Scientist: The target is a Staphylococcus transcription regulator: MKNKVSNYRRYIGLTQNQMANNLKISVTAYRNKERGITPFKDSEKVFIKNKLIENGIKDITIDDIFFN

The starting antibody Fv is: VH: QVQLVESGGGVVRPGRSLRLSCAASGFTFSRFSMNWVRQAPGKGLEWVAYIRRDGSKKYYRDSVKGRFTISRDDSKNTLYLQMNSLRTEDTAVYYCARLPNAVIIVLENDPDLGVWGLGTTVTVSS VL: DIVMTQSPLSLSVTPGEPASISCRSSQSLVYRSGKSHLDWYLQKPGHSPQLLIYLASKRASGVPDRFSGSGSGTEYTLKISRVEAEDVGVYYCMQDSQYPYTFGQGTKLEIK

Backbone model:
Amino acid sequence: MKNKVSNYRRYIGLTQNQMANNLKISVTAYRNKERGITPFKDSEKVFIKNKLIENGIKDITIDDIFFN
Amino acid sequence: QVQLVESGGGVVRPGRSLRLSCAASGFTFSRFSMNWVRQAPGKGLEWVAYIRRDGSKKYYRDSVKGRFTISRDDSKNTLYLQMNSLRTEDTAVYYCARLPNAVIIVLENDPDLGVWGLGTTVTVSS
Amino acid sequence: DIVMTQSPLSLSVTPGEPASISCRSSQSLVYRSGKSHLDWYLQKPGHSPQLLIYLASKRASGVPDRFSGSGSGTEYTLKISRVEAEDVGVYYCMQDSQYPYTFGQGTKLEIK
């Protein structure tokens, strides 16, 4: 299952390292999640959604990011 | 081809109701948030209402809140605007529109952004 | 509500010459991402509006490269490098930074 986190992260201008730091995981672990190799935890999904809203992608949903 | 076609406009007296419809074709309607925008005769464009693609979020300009209701029926690929308690200042051409938003822009390589219908005319007069 | 103010409200241009339309917003349209939530539309006579520019500077599909957008914060500009007869109509800026979405008053472009 391919998520869209990379697309939205680039849109708001955050690096993978910045995202990994925010989630308190290694950048390698983060890259694996972003590539769809390992899943994001539910808490990580909520954090990412809220980060995108905070950065101007209003009305975005979990489904838009992770299931589309 | 992507197309939006409005209908349901007409001439009515103040205080009456009209229901506008917008038939969508050429795209997966359920994936897109939709808007109504109006233009009074000889005037500029005025945004009226928005409905999110899942139907759960709606916004209205203040002057129509409580009187207008936006809705959608994805099984019929149709957007609606129920207009109650119409006033003379509601006189306008009403456009159905798919406006740019970040979700579409991010996900798409070459989307048809900014798709508008031809408009339907609503005239409210004494 | 964010007020959008265009200038000029009307301009008359000789074919082949440049044109410039400005749009000012009462609040910044820039999010932390650096993106400006500002679009430009053209409404040709007798037609519905068509999108020209989104995110302040990106051309919509099929829009000629003589159209360009620039600006940030509260000040935005649409430029046409060489005006053609098909460019006549009314140009609108619109913000989609926050609800309600709002348009400028429009700028009518005519050929001399």

Colleague: Every structure and effect here comes from a computed prediction, not a measurement.

Scientist: I number each chain sequentially, with H: and L: for the antibody's heavy and light chains and no prefix for the target. Claim: H:G114D + L:R32K binds better than the starting template. Agree or disagree?

Colleague: Agree, it is predicted to bind better and becomes the template. L:R32 in CDR-L1 forms a salt bridge with E54, whereas lysine only grazes E54 and N55. Position H:114 in CDR-H3 has no lasting contact either way, so the contacts don't explain the gain.

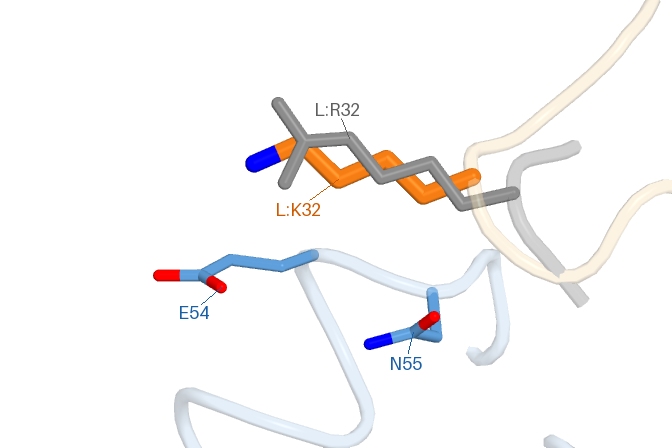
L:R32K beside E54 and N55, with the old side chain gray, the new one orange and target residues blue. The close-ups each come from a single predicted structure, whose polar contacts are dashed; the text goes by what most predictions agree on, which may be fewer bonds.

Scientist: Does L:Y31L + L:S33Y leave binding intact?

Colleague: No, it impairs predicted binding. In CDR-L1, L:Y31 rests against N55 and G56, which leucine hardly reaches. Tyrosine at L:33 touches I12, L14 and N55 but loses serine's hydrogen bonds to N55.

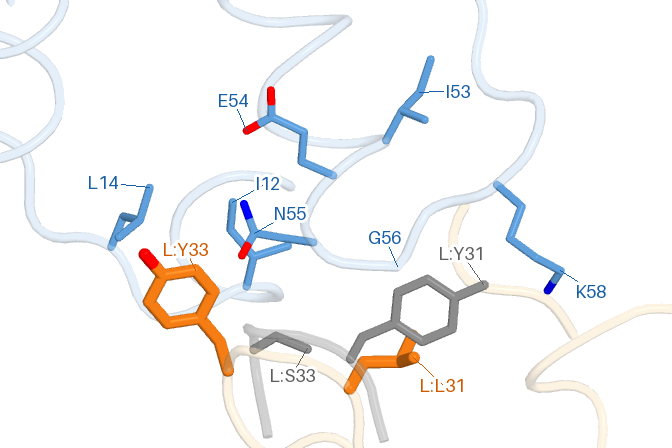
L:Y31L + L:S33Y near target I12, L14, N55 and G56.

Scientist: Should L:S33N + L:S97G go into affinity maturation?

Colleague: No, it is expected to undermine binding. Asparagine at L:33 still meets I12 and bonds to the N55 backbone, but the hydrogen bond from its own backbone disappears, which may matter. Position L:97 in CDR-L3 only brushes K58, before and after.

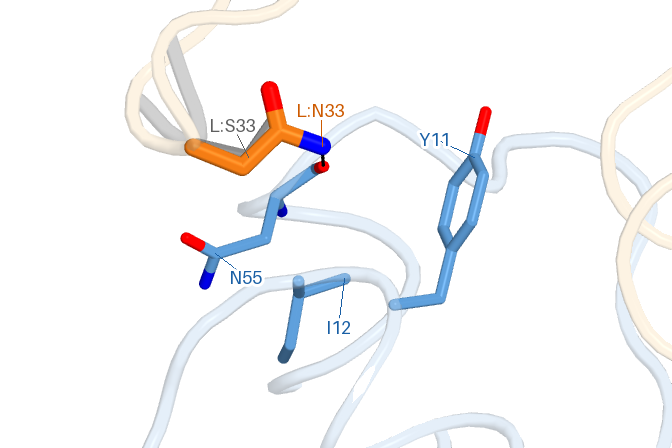
L:S33N near target Y11, I12 and N55.

Scientist: Does the antibody bind better with H:V103P + H:V106I?

Colleague: No, it is predicted to be far worse. In CDR-H3, H:V106 nestles against helical N7, Y8 and Y11, while H:V103 skims Y8 and D64. The variant cannot be placed reliably, so proline distorting the loop or isoleucine crowding the helix remains conjecture.

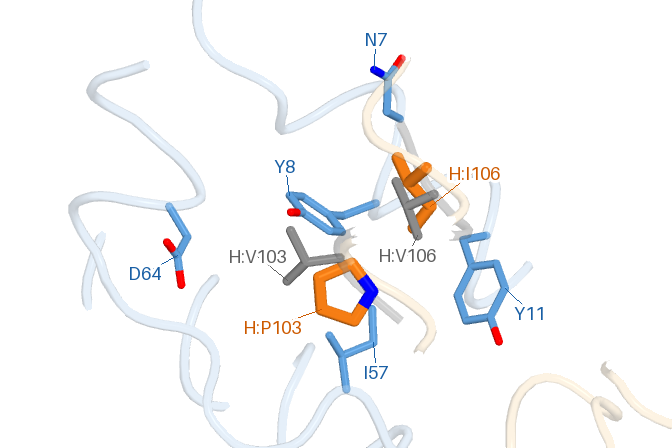
H:V103P + H:V106I near target N7, Y8, Y11 and D64.

Scientist: Claim: H:V106W + L:Y31T beats the template. Agree?

Colleague: Disagree; modelled binding is far worse. No dependable pose emerges. Tryptophan may be too bulky for valine's spot against N7, Y8 and Y11, and threonine too short to cover N55 and G56.

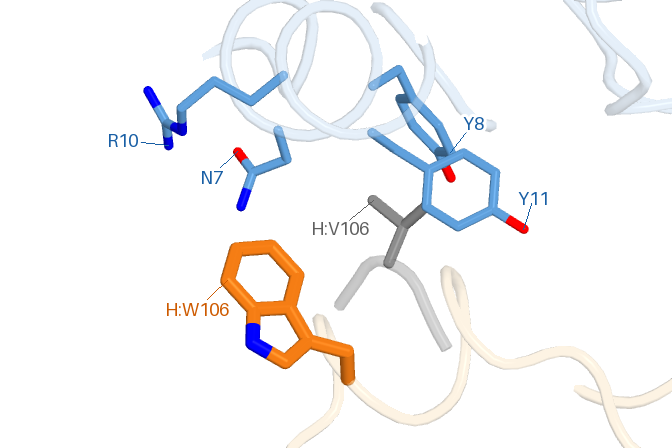
H:V106W laid onto the template's pose, near target N7, Y8, R10 and Y11.

Scientist: Does binding hold up with H:R52N + L:Y99L?

Colleague: No, it is predicted to weaken. H:R52 in CDR-H2 lies against D59 and T61, while the shorter asparagine just grazes D59. In CDR-L3, leucine lacks the hydroxyl of L:Y99, and the hydrogen bond to D59 goes. H:R53 picks up a salt bridge to D59, apparently without compensating.

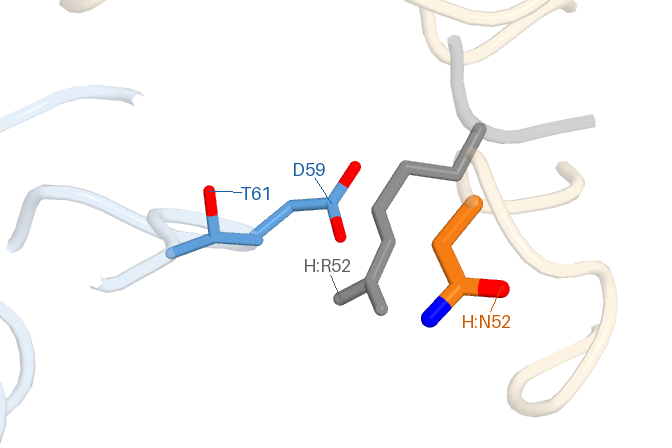
H:R52N near target D59 and T61.

Scientist: Does H:I104D + L:K32R belong in affinity maturation?

Colleague: It's optional; predicted binding is about the same, so the template stays. Arginine restores the E54 salt bridge, and H:104 in CDR-H3 makes no stable contact with either side chain. That bridge may be worth little, unless the aspartate offsets it.

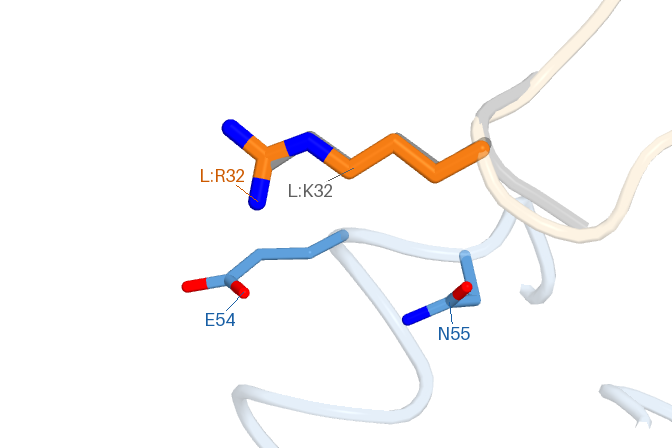
L:K32R near target E54 and N55.

Scientist: Is binding better with L:K35L + L:Y99E?

Colleague: No, it is computed to be worse. Leucine at L:35 in CDR-L1 keeps the Y11 contact and adds I12. Glutamate at L:99 trades the D59 hydrogen bond for a salt bridge with K58. The new contacts may not repay what tyrosine or lysine provides.

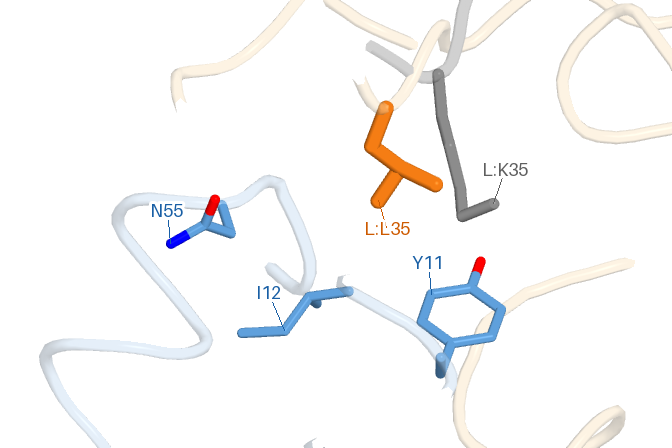
L:K35L near target Y11, I12 and N55.

Scientist: Claim: L:Y31L + L:Y99L improves on the template. Agree?

Colleague: Disagree; it is predicted to bind worse. Its placement is too uncertain to read new contacts. It removes both the ring against N55 and G56 and a hydrogen-bond partner of D59, and leucine plausibly replaces neither.

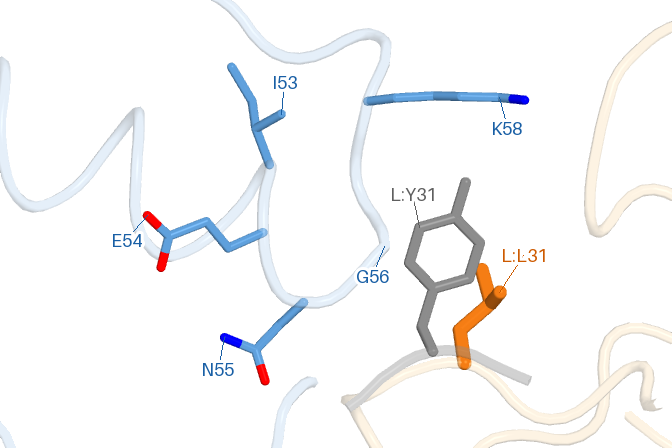
L:Y31L near target E54, N55, G56 and K58.

Scientist: Does L:K35R + L:Y99G preserve binding?

Colleague: No, modelled binding suffers. Arginine stays against Y11 and adds a hydrogen bond to its backbone, but glycine abandons D59 and scarcely touches K58. L:S33 also loses its bond to the N55 backbone. These losses probably outweigh the addition.

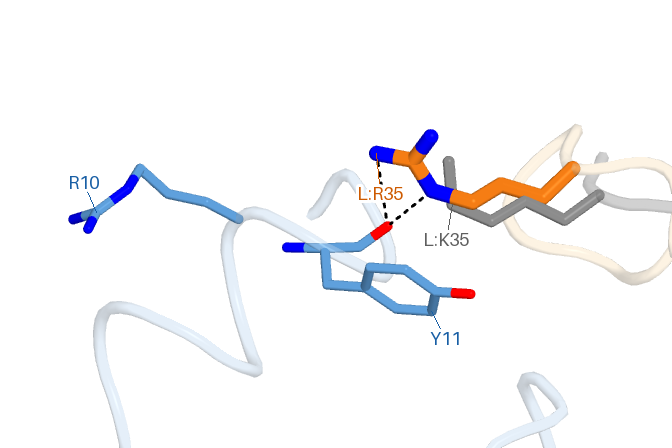
L:K35R near target R10 and Y11.

Scientist: Should H:A102E + L:S97F go into affinity maturation?

Colleague: Yes, it is predicted to boost binding greatly and becomes the template. H:A102 in CDR-H3 touches Y11 and I57; glutamate keeps I57 and forms a salt bridge with K58. Phenylalanine at L:97, like serine, only brushes K58. Elsewhere, H:Y50 and L:Y99 settle against D59, and L:Y101 against K58. The charge pair is a likely contributor, though neither swap is tested alone.

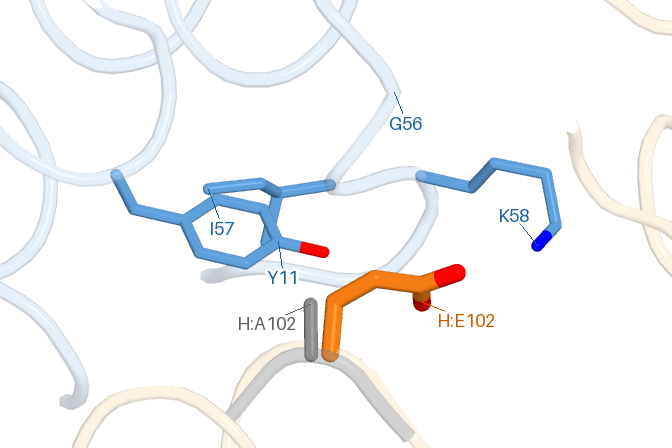
H:A102E near target Y11, G56, I57 and K58.

Scientist: Does the antibody bind better with H:R53S + L:S33I?

Colleague: No, the prediction is far worse. Serine at H:53 in CDR-H2 gives up the salt bridge to D64. Isoleucine at L:33 still meets I12 and N55 but loses the N55 hydrogen bonds. The bridge from H:E102 to K58 also goes, suggesting that lost polar pairings are the cost.

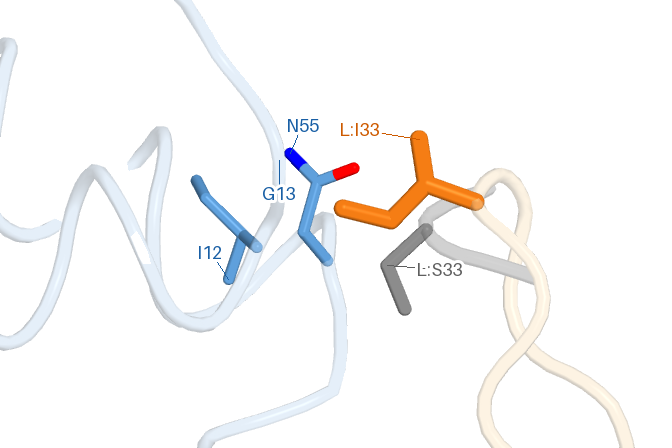
L:S33I near target I12, G13 and N55.

Scientist: Claim: L:Y31H + L:Y101K is the better binder. Agree?

Colleague: Disagree; expected binding is far weaker. Histidine keeps G56 but not N55. L:Y101 in CDR-L3 lies against K58, whereas lysine makes no lasting contact, perhaps because like charges repel. K58 gains a salt bridge with L:D96 but loses the one with H:E102.

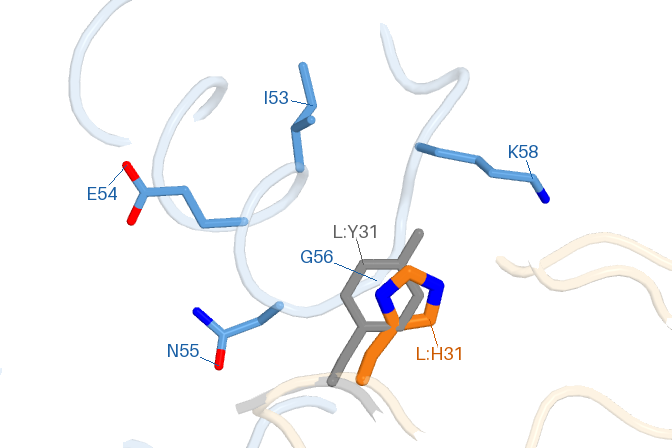
L:Y31H near target E54, N55, G56 and K58.

Scientist: Does H:E102I + L:D96R leave binding intact?

Colleague: No, it severely impairs predicted binding. Isoleucine touches Y11 and I57 but cannot pair with the charge of K58. Arginine at L:96 in CDR-L3 retains the backbone hydrogen bond to K58, yet removing two acids and adding a positive charge probably makes that lysine unwelcome.

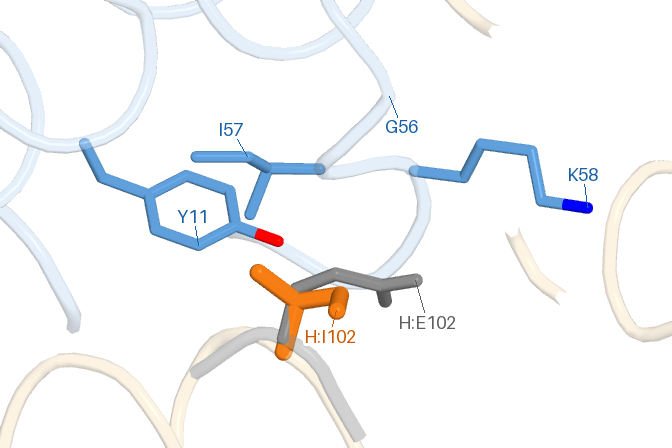
H:E102I near target Y11, G56, I57 and K58.

Scientist: Is H:L107W + L:K35F one for affinity maturation?

Colleague: No, it is predicted to undermine binding badly. H:L107 in CDR-H3 sits against K4, N7 and Y8; tryptophan drops N7 and adds a hydrogen bond to Y8. Phenylalanine at L:35 stays on Y11 but loses the bond that lysine makes to its backbone in this template. The H:E102 bridge to K58 disappears too, so extra bulk may shift the fit.

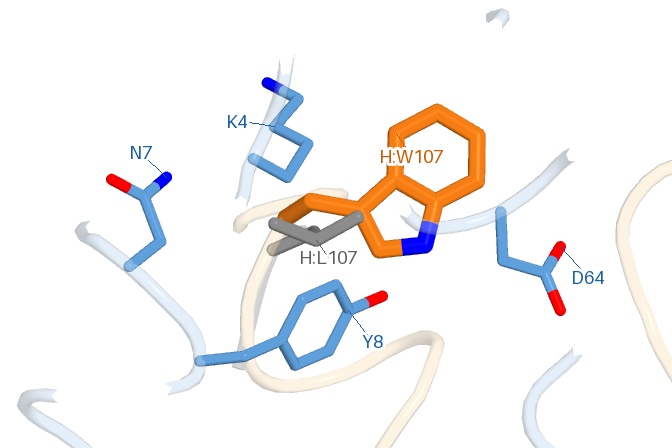
H:L107W near target K4, N7, Y8 and D64.

Scientist: Is binding better with H:E102S + L:Y99T?

Colleague: No, it is modelled as far worse. Serine keeps I57 and bonds to the G56 backbone but forfeits the K58 salt bridge. Threonine loses tyrosine's hold on D59. H:R52 gains a salt bridge to D59 while shedding its other contacts there and with T61, seemingly a poor exchange overall.

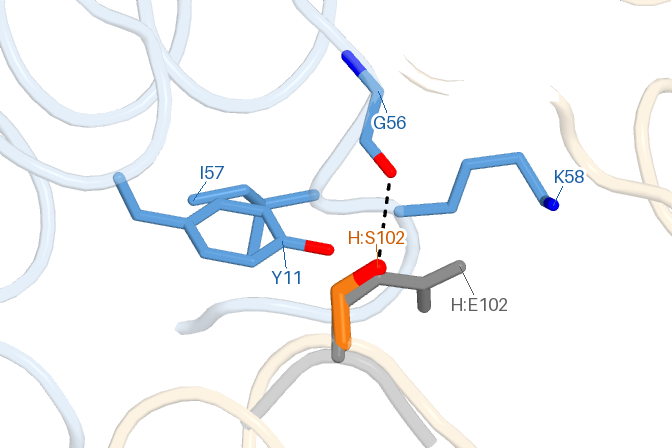
H:E102S near target Y11, G56, I57 and K58.

Scientist: Which design is best overall?

Colleague: The one carrying H:A102E + H:G114D + L:R32K + L:S97F. It is predicted to bind far better than the start, with moderate confidence in the interface. Its sequence is: VH: QVQLVESGGGVVRPGRSLRLSCAASGFTFSRFSMNWVRQAPGKGLEWVAYIRRDGSKKYYRDSVKGRFTISRDDSKNTLYLQMNSLRTEDTAVYYCARLPNEVIIVLENDPDLDVWGLGTTVTVSS VL: DIVMTQSPLSLSVTPGEPASISCRSSQSLVYKSGKSHLDWYLQKPGHSPQLLIYLASKRASGVPDRFSGSGSGTEYTLKISRVEAEDVGVYYCMQDFQYPYTFGQGTKLEIK

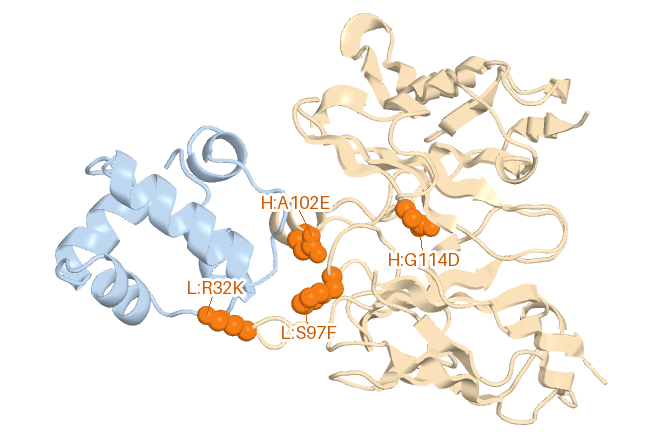
The final complex, with the target pale blue, the binder pale orange and side chains that differ from the start as orange spheres.

Scientist: What does this target want from a binder?

Colleague: The swaps come in pairs, so each position's role is an inference. Around K58, the predictions favor an acid at H:102, with L:D96 and aromatic L:Y101 alongside. Around D59, T61 and D64, they favor tyrosines at H:50 and L:99 and arginines at H:52 and H:53. N55 and G56 suit tyrosine at L:31 and a small, hydrogen-bonding serine at L:33. The helix bearing N7, Y8 and Y11 suits modest aliphatic side chains at H:106 and H:107, plus lysine at L:35.

The predictions argue against enlarging those aliphatic residues, putting proline at H:103, replacing the light chain's contact tyrosines or adding positive charge near K58. They also discourage trading the network around K58 and D59 for a new contact elsewhere.